# An antibody Fv against a DUF559 domain

The starting design was an antibody Fv set against a DUF559 domain-containing protein from Candidatus Taylorbacteria. Every structure and effect on binding described here came from a computer model, not from experiment.

Target sequence: MHSRLPYNKKLTQRARAMRTVSTLSEVLLWNQLKKKKLNGLQFYRQFPIHNYIVDFYCKEIKLAIEIDGAIHQTTRKEDTFRQREIESLGVSFLRFRTSEVEKDIGSVLIRIKNFSS

Starting design: VH: QVQLKQSGAELVRPGASVKLSCKASGYTFTSRLMNWLKKRPGQGLEWIARIFTDNGSAYYNENFKDKATLTAEKSSSNVYMQLSSLTSEDSAVYFCARPLVRRGPFIAPGLAVWGTGTTVTVSS VL: DIVMTQSQKFMSTSGGDRVSITCKTSQNLYVTVAWFQQKPGQSPKLLIYSASNRFTGVSDRFTGSGSGTEFIFTISYAQSEDLADYFCHQDLFYPQTFGAGTKLELK

In silico complex, binder last:
């Protein structure tokens, strides 16, 4: 029931800086998530969890959302480990490609809504 | 066979409060999401609010935030809605409804399972 | 709030005919519209979700189509048990909203 996850305090300043620089897909998705538009869910951008920052997070349903661009440089092992560490805190992930958000945002929103079900 | 059993009809006086219940039962997985809805004769359905039954987090239609209060009781699989300061405008049938969650990549329809409805009559 | 408009309040059938009900929405809902049937004294029953998917156990006489701001519900061969109120619904965006309904009546 608690809404608070452990996080590295130094990441708070970095997360604030990242929120001032957004990709097109991040802007498009945020415009649909902000102001609790999607079924009253409160999302946060560039949210720090543990030693990582996730693209979007909803505390109410413990859902992290990530947009995976073509220029992501992390290895599959690093990404798998990161996700497993965050998931061990009871957080679930949904991942979308940049193209899904830019070209088919309706299906992205439906998948997020269905997760909250 | 998921069933939502709602409490019985209520006849109440103006200004009073009433607490309605909705209990889920059945062998299948059910959603954590419960919705409450209002139906008045000659009018369409109105969505009142939803609650996540795992953490009690509720969110209300602005039109009902001063009228309705949702709570959940995990141990009994009950969800409750209290209606306060009743007027004749609150006379209606009230439904609970929820998604049916299935395993796999199935899309869960939002109001798949409906309760039987509780009629509230506010008399002068 | 997102307005769900069903322009026909009543529709008549003599049985065996095709009945179509339109739901126009004030905002793009992509495919996130559901259709319900309600008979007097009963709870609503889900027929169609995500614009075109039939819910479990629903007759193939019921179909749905559309996207964006216009959605159509069709009964391909209307029968006496289909006499009911039909309404569209959206739950993508807060607050959830419903069409006012279309009552299918016998001529």
């Amino acid at each position: 029931m608690h809404s608070r996850l452990p996080y590295n305090k130094k990441l708070t300043q970095r997360a604030r800086a990242m929120r001032t620089v957004s990709t097109l897909s991040e802007v498009l998705l945020w415009n649909q998530l902000k102001k609790k538009k999607l079924n009253g869910l409160q999302f946060y951008r560039q949210f720090p969890i543990h030693n990582y920052i996730v693209d979007f997070y909803c505390k109410e349903i413990k859902l992290a959302i990530e947009i995976d661009g073509a220029i992501h440089q992390t290895t599959r092992k690093e990404d798998t480990f990161r996700q497993r560490e965050i998931e061990s805190l009871g957080v679930s992930f949904l991942r979308f490609r940049t193209s899904e958000v830019e070209k088919d945002i309706g299906s992205v929103l439906i998948r997020i809504k269905n997760f909250s079900s | 066979q998921v069933q939502l059993k709602q409490s019985g009809a209520e006849l109440v006086r103006p200004g009073a409060s009433v607490k309605l219940s909705c209990k889920a039962s059945g062998y299948t997985f059910t959603s954590r999401l419960m919705n409450w809805l209002k139906k008045r004769p000659g009018q369409g359905l109105e969505w009142i609010a939803r609650i996540f039954t795992d953490n009690g987090s509720a969110y209300y239609n602005e039109n009902f935030k001063d009228k309705a209060t949702l709570t959940a009781e995990k141990s009994s699989s009950n969800v409750y809605m209290q209606l306060s300061s009743l007027t004749s405008e609150d006379s209606a049938v009230y439904f609970c409804a929820r998604p049916l969650v299935r395993r796999g990549p199935f899309i869960a329809p939002g109001l798949a399972v409906w309760g039987t409805g509780t009629t509230v009559t506010v008399s002068s | 709030d997102i307005v769900m408009t069903q322009s026909q309040k009543f529709m008549s059938t003599s049985g065996g005919d095709r009945v179509s009900i339109t739901c126009k929405t004030s905002q793009n809902l992509y495919v996130t519209v559901a259709w319900f049937q309600q008979k007097p004294g009963q709870s609503p029953k889900l027929l169609i979700y995500s614009a075109s998917n039939r819910f479990t156990g629903v007759s193939d006489r019921f179909t749905g189509s559309g996207s964006g701001t216009e959605f159509i519900f069709t009964i391909s061969y209307a029968q006496s048990e289909d006499l009911a109120d039909y309404f569209c619904h959206q739950d993508l965006f807060y607050p959830q909203t419903f069409g006012a309904g279309t009552k299918l009546e016998l001529k």

Numbering runs sequentially along each chain, without an antibody numbering scheme. Binder residues are labelled heavy or light; all others belong to the target.

The Fv spanned the target's C-terminal helix and neighbouring loops. In CDR-H2, heavy Phe52 lay against Leu41, Glu60, Ile61 and Ser116, while heavy Arg50, Asn55 and Ser57 made polar contacts with Glu60. Heavy Arg32 touched Ile61, and heavy Leu33, Pro99 and Val101 gathered around the terminal Ser117. In CDR-L3, light Asp91 formed a salt bridge with Lys113, and light Phe93 rested on Lys37 and Leu109.

## Mutant 1

Heavy p.Arg32Lys, heavy p.Phe106Tyr and light p.Asp91Asn together scored far below the starting design. Heavy Lys32 lost the contact with Ile61, and neutral light Asn91 stayed against Lys113 without a salt bridge. Heavy Tyr106 gained a backbone hydrogen bond to Asn114. The losses may have outweighed that gain, but no single mutation could be blamed.

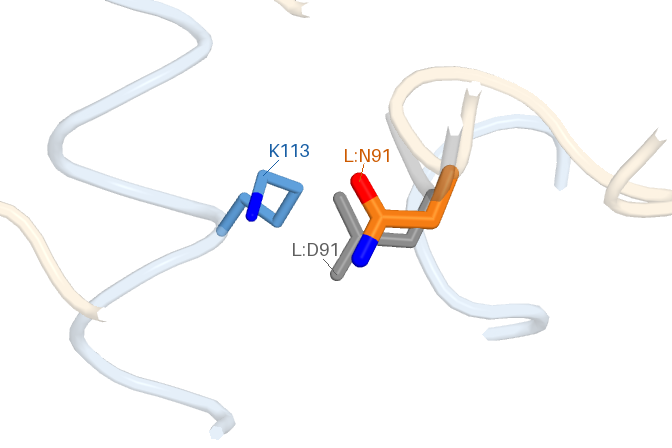
Light p.Asp91Asn beside Lys113, with the old side chain gray, the new one orange and the target's residues blue. Each close-up shows one of several predicted models, with close polar atoms joined by dashes; the text follows the consensus of the predictions, so the two can differ.

## Mutant 2

Heavy p.Phe52Tyr, heavy p.Phe106Tyr and light p.Thr32Val outperformed the starting design in silico. Heavy Tyr52 kept the ring's packing and added hydrogen bonds to Asn39 and the Ser116 backbone, as suits a site with both nonpolar and polar groups. Light Val32 settled against Ile110 and Lys113, which threonine had only grazed, and the heavy Tyr106 backbone bonded to Asn114. Any of these could have helped, and all three mutations entered the running best.

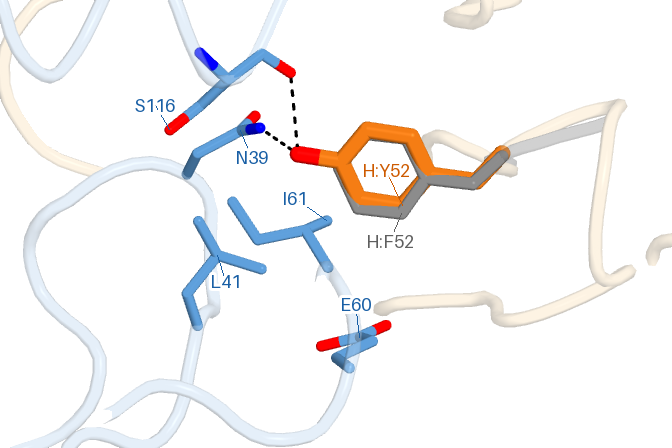
Heavy p.Phe52Tyr with Asn39, Leu41, Glu60, Ile61 and Ser116.

## Mutant 3

With heavy p.Tyr52Arg, heavy p.Pro99Leu and light p.Val31Thr, the design fell far behind the running best in the prediction. The original residues had anchored CDR-H2, touched Ser117 and brushed Ile110, respectively. The mutant could not be placed reliably on the target, so its contacts offered no explanation.

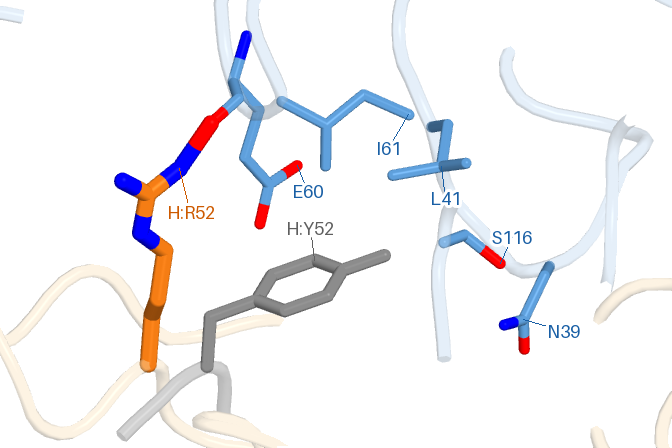
Heavy p.Tyr52Arg, shown with Asn39, Leu41, Glu60, Ile61 and Ser116.

## Mutant 4

Heavy p.Ser31Thr, heavy p.Asn55Lys and light p.Val32Glu were predicted to weaken binding greatly. Light Glu32 gained a salt bridge with Lys113, while heavy Thr31 lost a marginal contact with Ser117. Heavy Lys55 reached His2 in place of bonding to the Glu60 backbone, and the hydrogen bonds from heavy Ser57 to Glu60 and heavy Tyr52 to Asn39 vanished. The new charge pair apparently could not offset a disturbed CDR-H2 network.

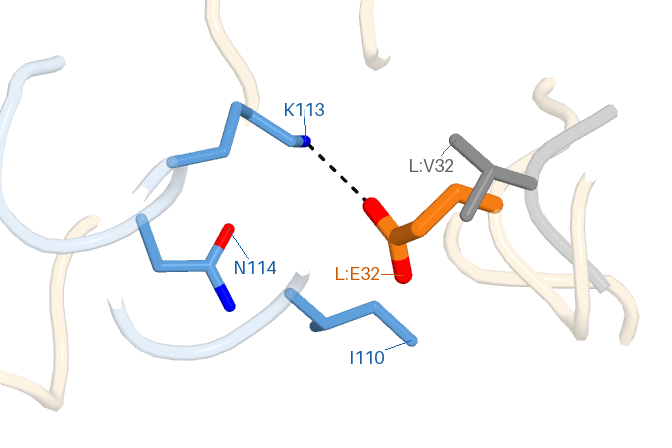
Light p.Val32Glu near Ile110, Lys113 and Asn114.

## Mutant 5

The combination of heavy p.Arg32Lys, heavy p.Val101Phe and light p.Asp91Leu underperformed the running best in silico by a wide margin. Heavy Lys32 reproduced neither arginine's packing on Ile61 nor its hydrogen bond to the Phe115 backbone. Bulky heavy Phe101 lost Ser117, and light Leu91 traded the Lys113 salt bridge for a backbone hydrogen bond. The cost may have been shared among all three sites.

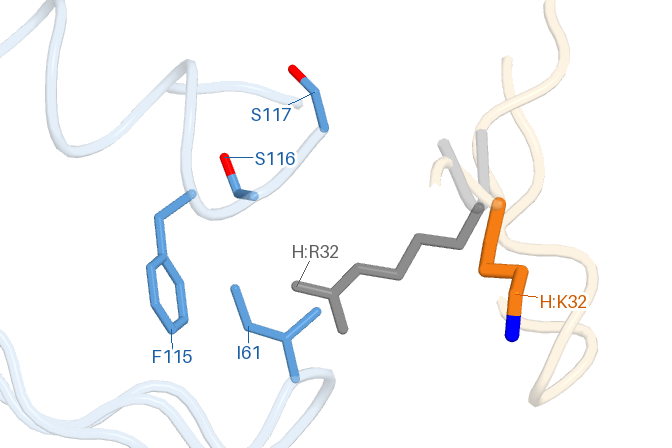
Heavy p.Arg32Lys with Ile61, Phe115, Ser116 and Ser117.

## Mutant 6

Heavy p.Leu33Gln, heavy p.Tyr52Leu and light p.Phe55His scored below the running best. Heavy Leu52, shorter and unable to hydrogen-bond through its side chain, merely skimmed Ile61 and Ser116. Heavy Gln33 loosened the contact with Ser117, while light position 55 stayed clear of the target. The depleted site at heavy position 52 was a plausible cause.

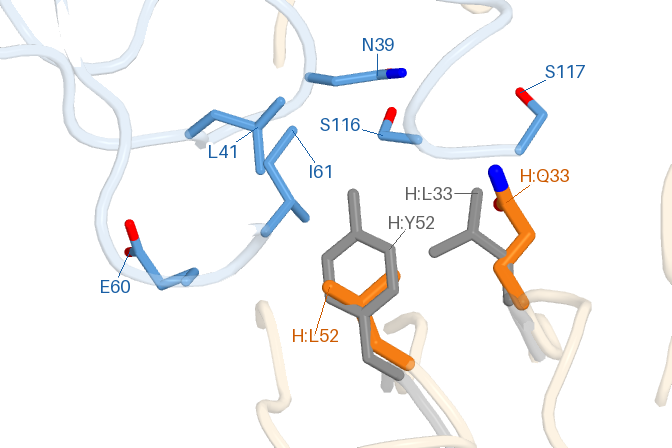
Heavy p.Tyr52Leu and p.Leu33Gln with Asn39, Leu41, Glu60, Ile61, Ser116 and Ser117.

## Mutant 7

Heavy p.Leu33Lys, heavy p.Tyr59Leu and light p.Phe93Asp were predicted to destabilize the complex severely. No dependable binding mode emerged. Previously, heavy Leu33 had met Ser117, heavy Tyr59 had covered Lys36 and Gly40, and light Phe93 had lain across Lys37, Leu38 and Leu109. Removing two rings and charging two nonpolar positions may have sacrificed too much packing.

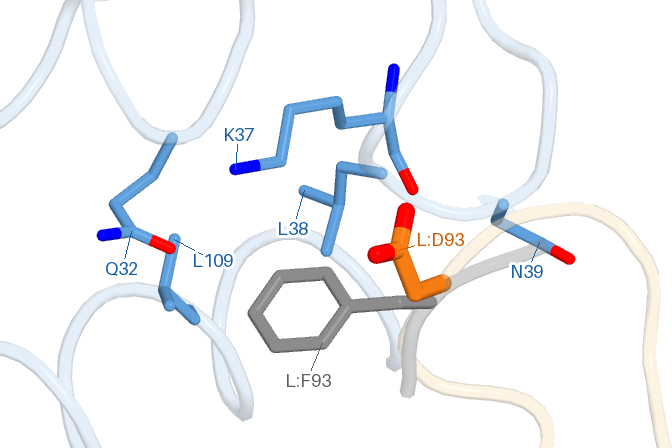
Light p.Phe93Asp with the target's Gln32, Lys37, Leu38, Asn39 and Leu109.

## Mutant 8

Heavy p.Tyr52Arg, heavy p.Arg102Gly and heavy p.Gly110Ala came out ahead of the running best in the prediction. Heavy Arg52 gave up Asn39 and Leu41 but still lay along Glu60 and Ile61 and bonded to the Ser116 backbone. Arginine therefore could not alone account for mutant 3.

Heavy Gly102, replacing a residue with no lasting contact, formed a backbone hydrogen bond to Asn114; heavy Ala110 stayed off the target. Heavy Val101 also reached Asn114, heavy Tyr106 bonded to Asp104, and the heavy Leu33 backbone engaged Ser117, although heavy Arg32 lost its contacts. Glycine's flexibility may have let CDR-H3 fit the helix more closely. All three mutations passed into the new running best.

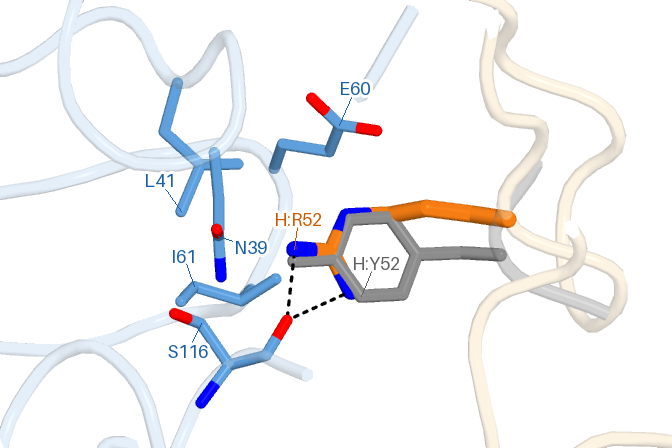
Heavy p.Tyr52Arg among Asn39, Leu41, Glu60, Ile61 and Ser116.

## Mutant 9

Heavy p.Val101Leu, light p.Asn53Tyr and light p.Asp91Asn scored far below the new running best. Heavy Leu101 left Asn114 and scarcely reached Ser117, which also lost heavy Leu33's backbone bond and heavy Pro99's packing. Light Asn91 retained a backbone bond to Lys113 but no salt bridge. Light position 53 made no stable contact before or after, leaving its role unclear.

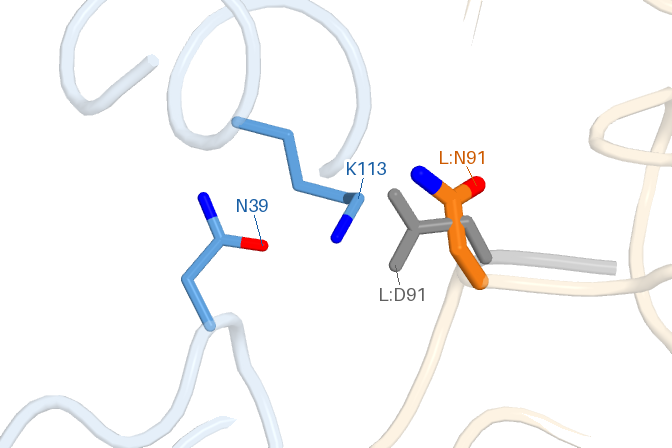
Light p.Asp91Asn near Asn39 and Lys113.

## Mutant 10

Heavy p.Pro99Leu, heavy p.Val101Leu and light p.Asp91Asn finished about level with the running best in the prediction. Heavy Leu99 hardly met Ser117, heavy Leu101 kept Ser117 but lost Asn114, and the Lys113 salt bridge disappeared. That bridge was apparently dispensable here. Two mutations were shared with mutant 9, so the gap pointed to light Tyr53 or heavy Leu99, though the contacts did not settle which.

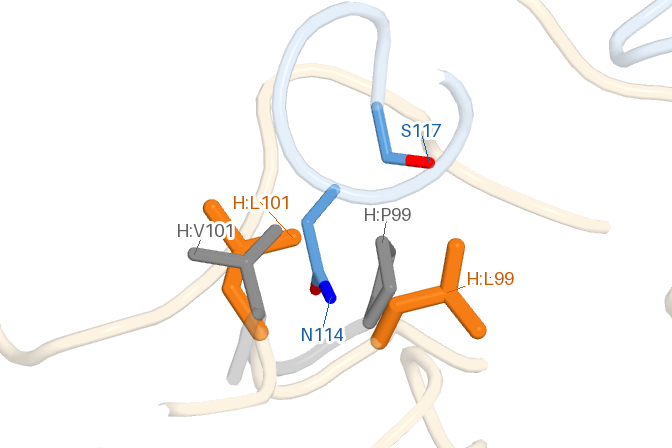
Heavy p.Val101Leu and p.Pro99Leu beside Asn114 and Ser117.

## Mutant 11

Heavy p.Ser57Trp, heavy p.Tyr106Val and heavy p.Ala108Ser underperformed the running best in silico. Heavy Trp57 replaced a hydrogen bond to Glu60 with packing. Heavy Val106 lost Asp104 and Ser107, and heavy Ser108 left Ile110. Both bonded to Asn114 through the backbone, and heavy Ser108 also to Lys113, but this seemingly did not repay the lost side-chain fit.

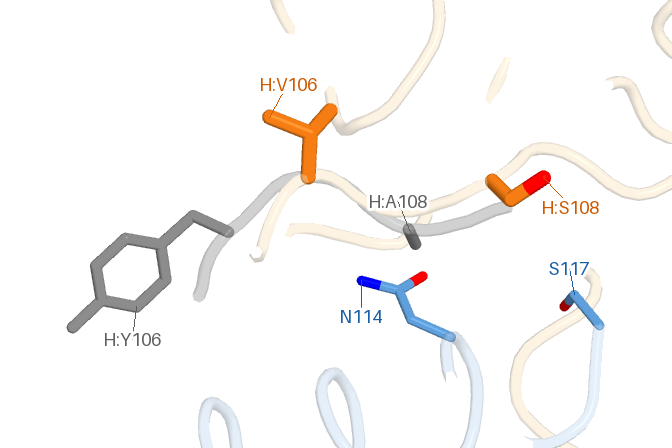
Heavy p.Ala108Ser and p.Tyr106Val near Asn114 and Ser117, with the old binder laid onto the new pose.

## Mutant 12

For heavy p.Tyr106Gln, heavy p.Ile107Tyr and light p.Phe93Gly, the prediction was much weaker binding. Heavy Tyr107 preserved a backbone bond to Asn114, but heavy Gln106 abandoned Asp104 and Ser107. Light Gly93 only brushed Lys37, whereas phenylalanine had covered the target's Gln32, Lys37, Leu38 and Leu109. The loss of these two aromatic surfaces was the likeliest explanation.

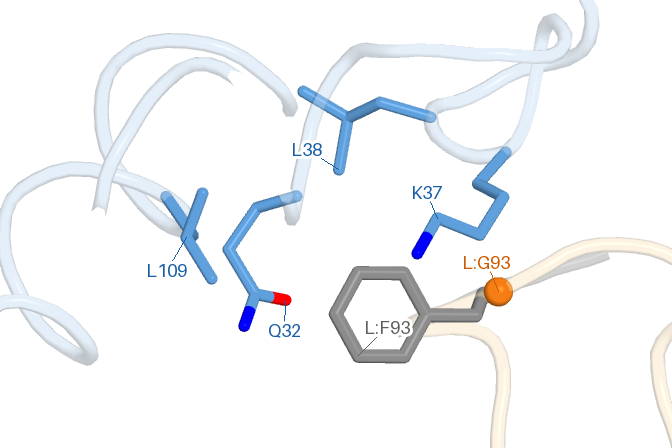
Light p.Phe93Gly with the target's Gln32, Lys37, Leu38 and Leu109.

## Mutant 13

Heavy p.Leu33Glu, heavy p.Pro99Leu and light p.Asp91Asn left predicted binding essentially unchanged. Heavy Glu33 let go of Ser117, heavy Leu99 only grazed it, and light Asn91 held Lys113 by a backbone bond alone. Heavy Arg52 also lost its packing on Glu60 and Ile61. One new contact, from heavy Pro105 to Ser107, hardly explained such tolerance.

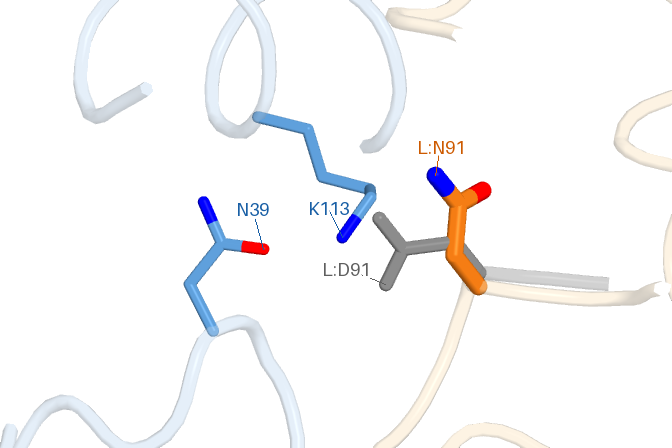
Light p.Asp91Asn, drawn with Asn39 and Lys113.

## Mutant 14

Heavy p.Leu33Ile, heavy p.Gly102Pro and heavy p.Pro105Tyr came out behind the running best in the prediction. Heavy Ile33 touched Ser117 without the backbone bond. Heavy Pro102, which lacks an amide hydrogen and restricts the backbone, met Asn114 without hydrogen bonding. Heavy Tyr105 reached Arg111, where proline had skimmed Ser107 and Ile110, and heavy Tyr106 lost Asp104. Moving the proline may have reshaped CDR-H3 unfavorably.

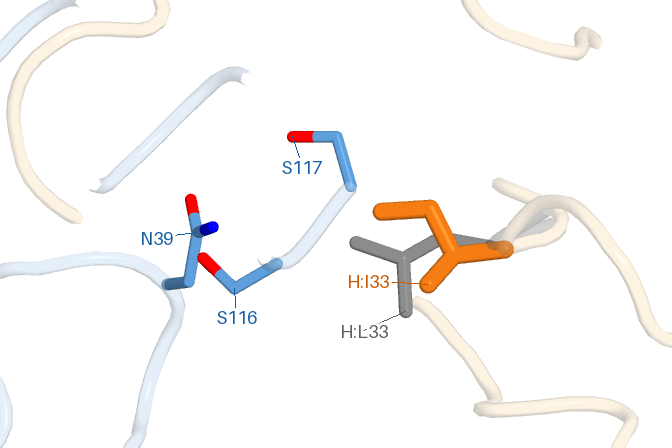
Heavy p.Leu33Ile near Asn39, Ser116 and Ser117.

## What the target favors

Mutant 8 was the best design overall, with a confidently modelled interface. It scored above the start and carried heavy p.Phe52Arg, p.Arg102Gly, p.Phe106Tyr and p.Gly110Ala, plus light p.Thr32Val.

Final design: VH: QVQLKQSGAELVRPGASVKLSCKASGYTFTSRLMNWLKKRPGQGLEWIARIRTDNGSAYYNENFKDKATLTAEKSSSNVYMQLSSLTSEDSAVYFCARPLVGRGPYIAPALAVWGTGTTVTVSS VL: DIVMTQSQKFMSTSGGDRVSITCKTSQNLYVVVAWFQQKPGQSPKLLIYSASNRFTGVSDRFTGSGSGTEFIFTISYAQSEDLADYFCHQDLFYPQTFGAGTKLELK

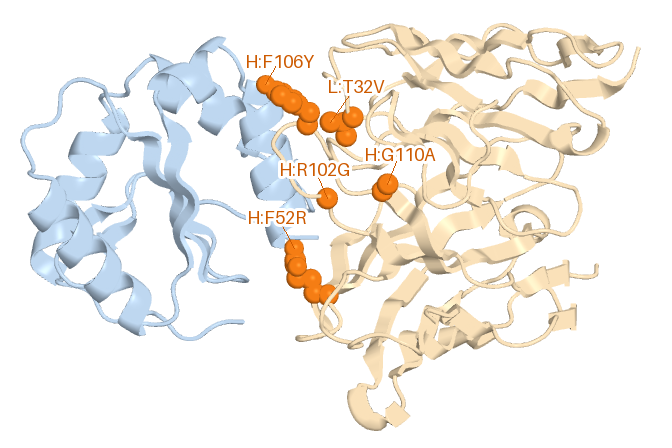
The final complex, with the target pale blue, the binder pale orange and side chains that differ from the start as orange spheres.

Because mutations always came in groups, the preferences of single positions remain inferences. Around Glu60, Ile61 and Ser116, the predictions favored a large hydrogen-bonding residue at heavy position 52, tyrosine or arginine depending on context, with small polar residues at heavy 55 and 57. Along the helix, they favored glycine at heavy 102 near Asn114, tyrosine at heavy 106 near Asp104, and small nonpolar residues at heavy 108 and light 32 against Ile110. Over the Lys36–Gly40 loop, they favored keeping the rings of heavy Tyr59 and light Phe93.

The Lys113 salt bridge and some packing on Ser117 could be given up in certain combinations. The changes to avoid, on these predictions, were stripping aromatic contacts, placing long or bulky side chains at heavy 55 and 57, and putting proline at heavy 102.